# Mutations in a minibinder against GMP synthase

The starting design was a 68-residue minibinder that rested two helices against a patch of strands and loops on GMP synthase.

Target sequence: MHLALIDASLGTPHAQRNFEREVDASLTVYNANEGEMPPPIGEPAPVQTDGETPPSFDGAIISGSQSSVYDSHRAWIQELSRWVEGAISDGLPLLGVCWGHQLLAQILGGTVRGGSYELGYIEVQQEADDPIWNGLPDPFTVFATHSDHVVTMPPDARLLASNETGVQALRYEQVYGVQFHPEYDLKTAEAMIHSKDLSGRKIQRALDTCTDANVEAAGTATRVFENFLDHVASAPETSSSPLNA

Starting binder sequence: MPDYSPLLDFRLELARRALARIKRKAKREGWSEEEYRRKSREAARKFIDALEELPGHEKYVEEVRKLL

Here is the predicted structure of the unmutated complex.
Amino acid sequence: MHLALIDASLGTPHAQRNFEREVDASLTVYNANEGEMPPPIGEPAPVQTDGETPPSFDGAIISGSQSSVYDSHRAWIQELSRWVEGAISDGLPLLGVCWGHQLLAQILGGTVRGGSYELGYIEVQQEADDPIWNGLPDPFTVFATHSDHVVTMPPDARLLASNETGVQALRYEQVYGVQFHPEYDLKTAEAMIHSKDLSGRKIQRALDTCTDANVEAAGTATRVFENFLDHVASAPETSSSPLNA
Amino acid sequence: MPDYSPLLDFRLELARRALARIKRKAKREGWSEEEYRRKSREAARKFIDALEELPGHEKYVEEVRKLL
Repeated sequence: MHLALIDASLGTPHAQRNFEREVDASLTVYNANEGEMPPPIGEPAPVQTDGETPPSFDGAIISGSQSSVYDSHRAWIQELSRWVEGAISDGLPLLGVCWGHQLLAQILGGTVRGGSYELGYIEVQQEADDPIWNGLPDPFTVFATHSDHVVTMPPDARLLASNETGVQALRYEQVYGVQFHPEYDLKTAEAMIHSKDLSGRKIQRALDTCTDANVEAAGTATRVFENFLDHVASAPETSSSPLNA
Repeated sequence: MPDYSPLLDFRLELARRALARIKRKAKREGWSEEEYRRKSREAARKFIDALEELPGHEKYVEEVRKLL
């Protein structure tokens, strides 16, 4: 199984390493923040630079980012949005994580806005039955770090999970989004908490959630990746794999 | 100043859904009145805390309290 990993981070160091650790699939990384996109979906690629067939993908994962999805003047966000629209239209399985979840929600007709900061190990409630939750309890524990929120669900998407701060997961056809970070370990979580320009009280409150119990409970959330790969494996094969002419 | 009304509206909607879920579970499982009240207040506190992080929350917090 081969997935595209679309790295939208703005120099956040561990996105690729975290996904490579937690996702049991071959990953080809595209640094979207630098304008590197996967080949167009559904059409033969125009030219092979080395005579080799470009990789075909069974699905894609979109990472977090320090940017906001509504900064529409950024060329790389516009270009990534066009690629994602093509992927959705072709039925390519997608998983958006944090910023990637917000990008998918926006493209599908939802609205993303700035709001309060959610930081630390938190609880999430399942809002619908879906195979993405196989093996997870209800509620379940995850790590969260974000200040933007999906404030209007896409009209045709299903709300899959929530908590007191808002939307935590959604699905539209073959597309999943999760607001939390199943790919973070404790080391990444603590580094992110310490990096935030927030009051000392808010930082300490987040650090207080880094208990052995919460870290262990959050370990079950990595099942989202297994369940997404099962979804990819059960999806109809598409003729729209990135192709060369 | 940002307009937080959409987020405040949505958090209130989620509070209503969560408290309705607790009510259905309490009936299904035969909870005592005390257990139902305790669980409802616990859930409402989480939503009130989330609402209070945003400006303009006062009327939304009152709406959550009315659900109890």

All structures and outcomes here were computed from models of the interface, and none was measured.

On the binder's first helix, P6, L7, F10 and L14 covered the target's strand residues H149, V151, S162, G166 and V167. Binder R11 hydrogen-bonded to target S116 and the backbone of T165, while R17 and R21 formed salt bridges with target E127.

On the second helix, K46, F47 and A50 gathered around target E164. K46 also paired with target E123, and E53 hydrogen-bonded to target S116. Each candidate made one mutation in the running best and was compared with it.

## F to M at position 47

Changing F to M at position 47 gave a predicted loss. On the second helix, F47 had lain against target N163 and E164. With methionine, the binder could not be placed confidently, so its new contacts were unknown. A broad, rigid ring may suit this surface better than a flexible chain.

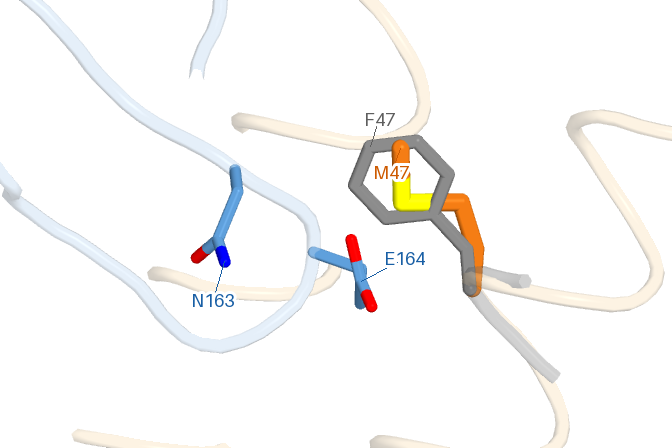
F to M at binder position 47 beside target N163 and E164, with the old side chain gray, the new one orange and target residues blue. Dashes in these pictures mark polar contacts in a single prediction; the discussion ignores those that don't recur across predictions.

## A to V at position 50

A to V at position 50 left the prediction about level, and alanine stayed. Both side chains touched target E164 from the second helix. Valine's extra bulk apparently fitted but found no new partner.

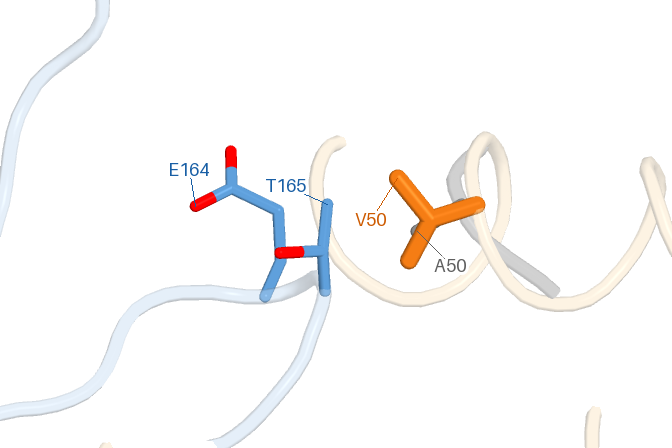
A to V at binder position 50, with target E164 and T165.

## R to L at position 21

A predicted loss followed from R to L at position 21. This first-helix arginine had formed a salt bridge with target E127, which a short, uncharged leucine cannot do. The candidate's placement was uncertain, and the missing charge pair was a plausible cause.

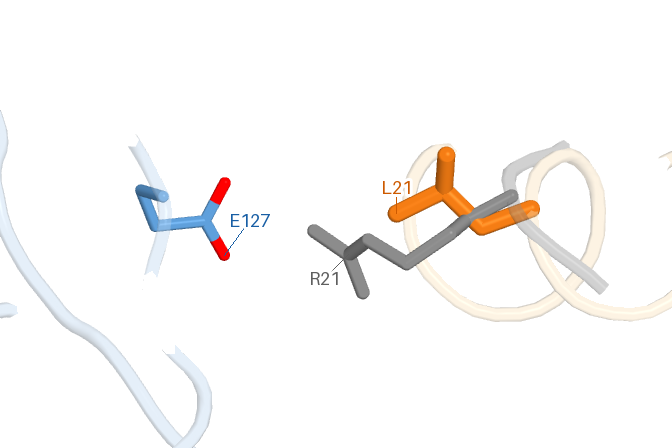
R to L at binder position 21, with target E127.

## R to D at position 11

R to D at position 11 produced a large predicted loss. R11 had hydrogen-bonded to target S116 and the T165 backbone while resting against T165. With aspartate, no reliable binding arrangement emerged. Its short reach and a negative charge near target E164 may both have contributed.

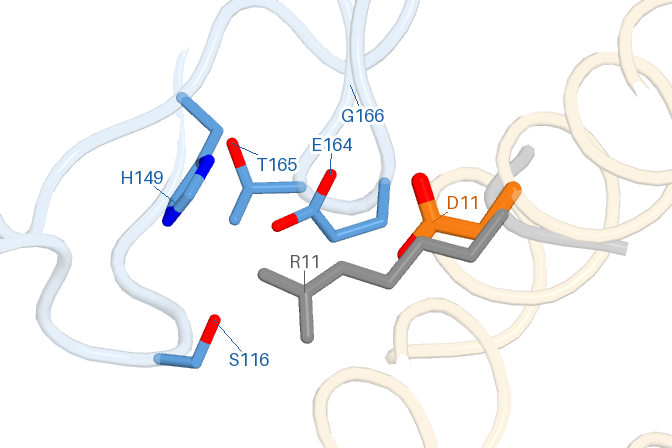
R to D at binder position 11, with target S116, H149, E164, T165 and G166.

## E to Y at position 13

Replacing E with Y at position 13 brought a predicted gain, and this candidate became the running best. Neither side chain at this first-helix position touched the target consistently, so direct contacts did not explain the gain.

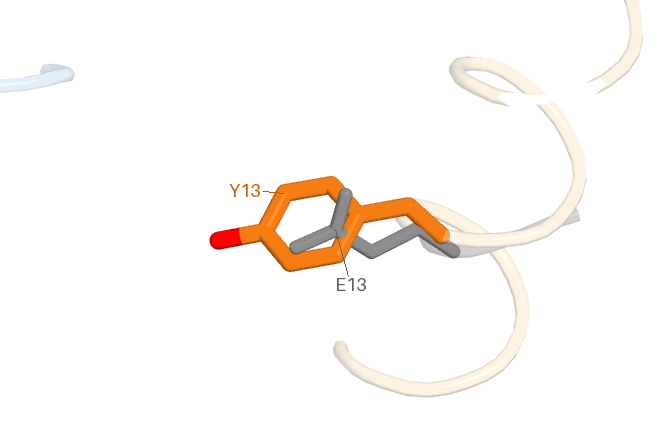
E to Y at binder position 13, with no target residue near enough to draw.

## R to V at position 21

For R to V at position 21, the result was a large predicted loss. In the running best, R21 both paired with target E127 and hydrogen-bonded to Q125. Valine's side chain could do neither, and the model found no dependable placement. Together with the leucine result, this suggested a need for a long, positive side chain, although valine's poor fit to helices may have added to the cost.

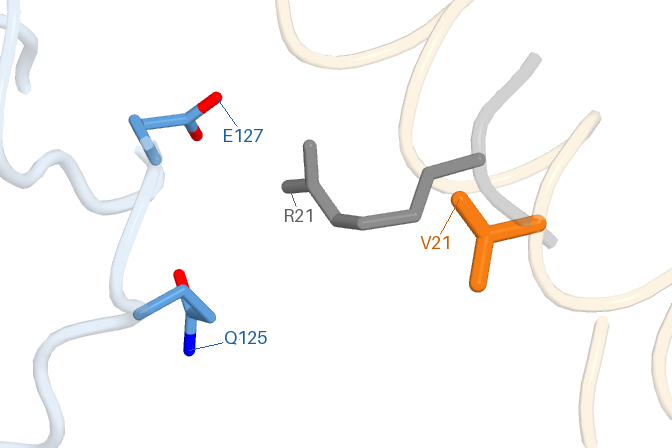
R to V at binder position 21, with target Q125 and E127.

## P to A at position 55

P to A at position 55 yielded a predicted gain and was carried forward alongside Y13. Neither residue made lasting target contact from this loop after the second helix. Elsewhere, binder R21 lost its hydrogen bond to target Q125. The contacts left the gain unexplained, though removing proline might have let the loop settle more comfortably.

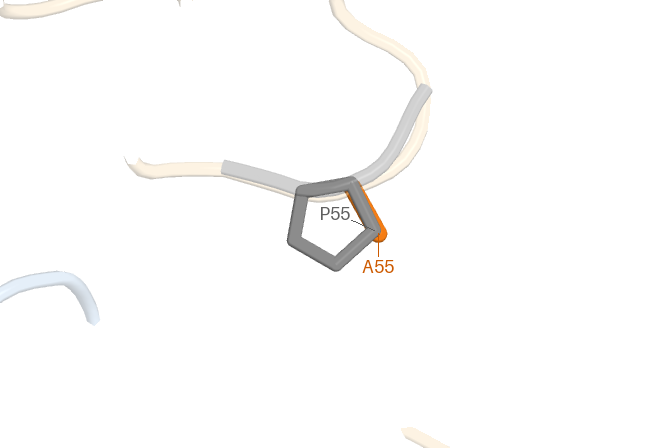
P to A at binder position 55, with no target residue within drawing range.

## E to I at position 53

With E to I at position 53, the design took a large predicted loss. Isoleucine still touched target S116 but could not keep glutamate's hydrogen bond to it. The neighbouring binder residue L54 also lost contact with target G115 and S116. A bulky nonpolar group may have unsettled the end of the helix against this polar loop.

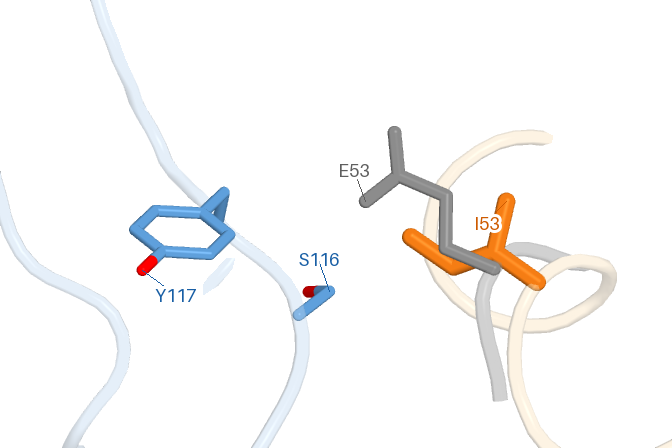
E to I at binder position 53, with target S116 and Y117.

## F to M at position 10

F to M at position 10 delivered a large predicted gain and joined Y13 and A55 in the running best. Phenylalanine had sat against target G166 and V167, whereas methionine lay against V151 and V167. Its flexible, nonpolar chain probably fitted between the valines better than a rigid ring. The salt bridge from binder K46 to target E123, which had lapsed since the start, also returned.

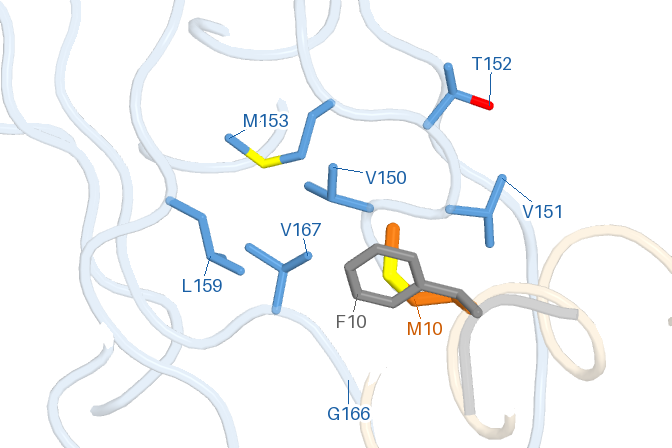
F to M at binder position 10, with target V150, V151, T152, M153, L159, G166 and V167.

## E to T at position 53

E to T at position 53 made little predicted difference and was not kept. Threonine lay less closely against target S116 but preserved the hydrogen bond. Set beside the isoleucine result, this suggested that a polar group mattered more here than a negative charge.

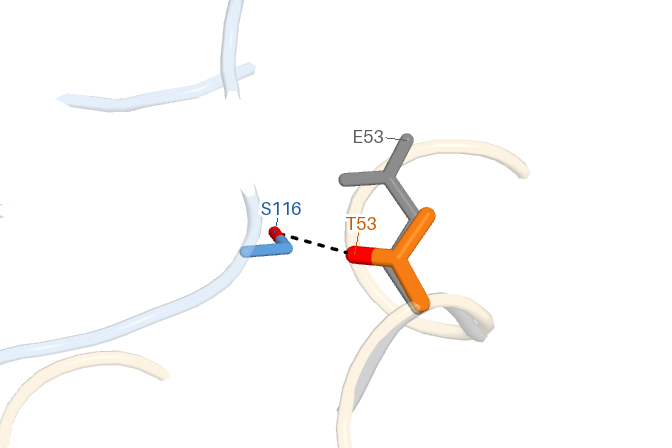
E to T at binder position 53, with target S116.

## R to L at position 11

The prediction held roughly steady after R to L at position 11, so arginine remained. Leucine rested on target T165 without arginine's hydrogen bonds to S116 and the T165 backbone. Binder E53 also lost its bond to S116. These bonds therefore seemed dispensable in this candidate, perhaps because nonpolar contact with T165 compensated.

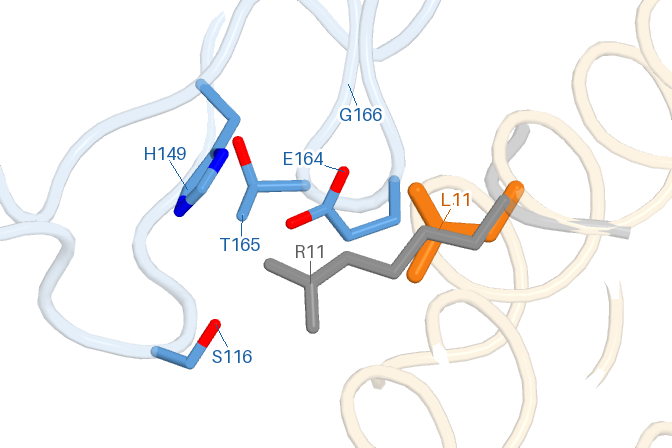
R to L at binder position 11, with target S116, H149, E164, T165 and G166.

## K to R at position 46

Neither a predicted gain nor a loss came of K to R at position 46, and lysine stayed. Arginine kept the contact with target E164 and moved the salt bridge from E123 to E164. Either acidic partner appeared to serve this second-helix position.

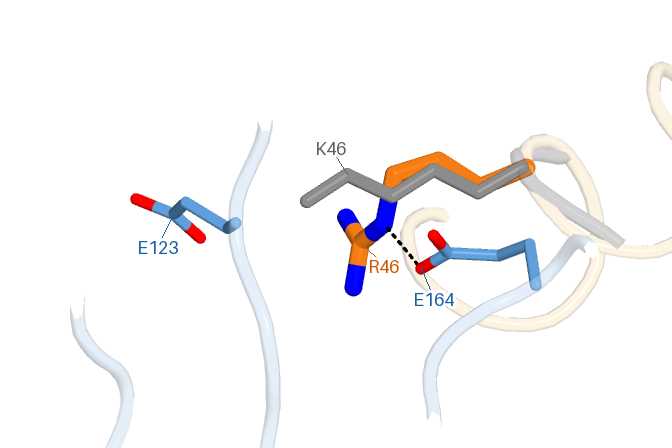
K to R at binder position 46, with target E123 and E164.

## L to S at position 14

L to S at position 14 caused a large predicted loss. From the first helix, leucine had covered target S162 and G166, while serine only grazed N163 and G166. Glycine leaves room for a partner's side chain to approach closely, and small, polar serine probably left that space unfilled.

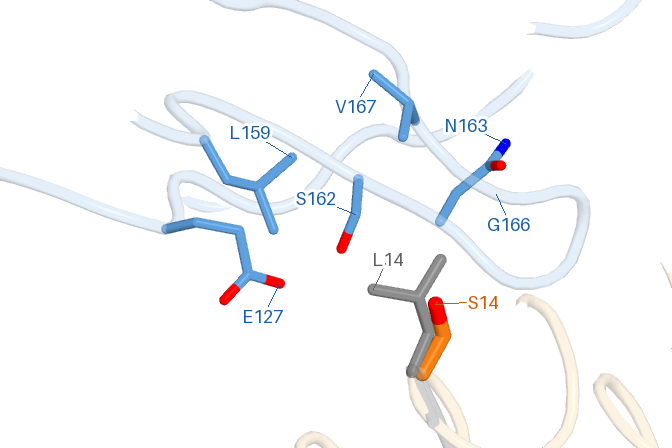
L to S at binder position 14, with target E127, L159, S162, N163, G166 and V167.

## L to Y at position 14

Changing L to Y at position 14 led to a predicted loss. Tyrosine kept the contacts with target S162 and G166 and also reached L159 and V167. However, binder M10 shifted from target V167 to G166. The ring may have crowded methionine out of its preferred place, offsetting the wider coverage.

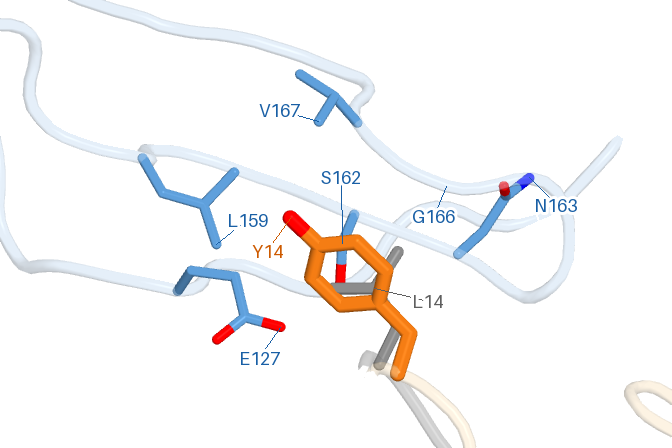
L to Y at binder position 14, with target E127, L159, S162, N163, G166 and V167.

## R to Y at position 11

R to Y at position 11 ended in a large predicted loss. Tyrosine reproduced arginine's contacts with target S116 and T165, hydrogen bonds included. Elsewhere, binder K46 lost its salt bridge to target E123, and E53 lost its hydrogen bond to S116. Since leucine had been tolerated despite also costing the E53 bond, the likelier problem was a rigid ring disturbing the second helix's fit.

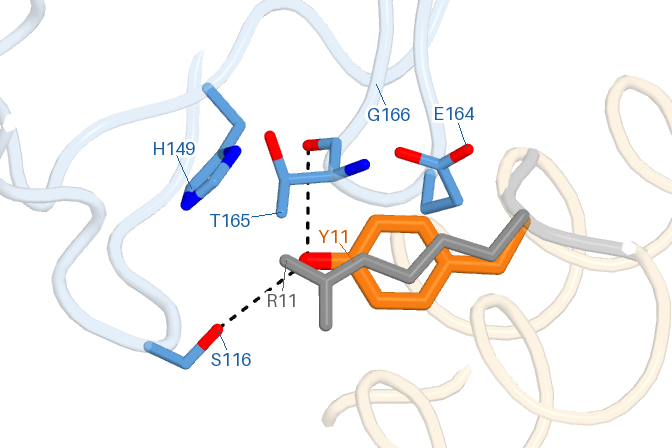
R to Y at binder position 11, with target S116, H149, E164, T165 and G166.

## The resulting design

The best design overall combined E to Y at position 13, P to A at position 55 and F to M at position 10. It showed a large predicted gain over the start, with a confidently modelled interface.

Final binder sequence: MPDYSPLLDMRLYLARRALARIKRKAKREGWSEEEYRRKSREAARKFIDALEELAGHEKYVEEVRKLL

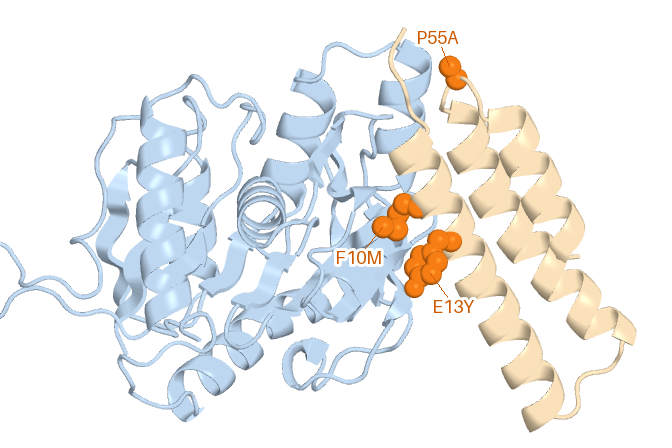
The whole final complex, with the target pale blue, the binder pale orange and the side chains that differ from the start as orange spheres.

## What this target wants from a binder

The predictions favored well-fitted nonpolar side chains over the target's strands: methionine at binder position 10 against V151 and V167, and leucine at 14 against S162 and G166. Serine and tyrosine were both disfavored at 14. Binder P6 and L7 extended this patch but were never varied. On the second helix, phenylalanine was preferred to methionine at 47, and position 50 accepted alanine or valine.

Around that core, the predictions favored positive side chains facing the target's glutamates: arginine at 21 for E127, beside the unvaried R17, and lysine or arginine at 46 for E123 or E164. Position 53 suited a polar residue beside target S116, and position 11 took arginine or leucine against T165. The substitutions to avoid here were leucine or valine at 21, isoleucine at 53, and aspartate or tyrosine at 11. Tyrosine at 13 and alanine at 55 were also favored, although neither made steady contact with the target.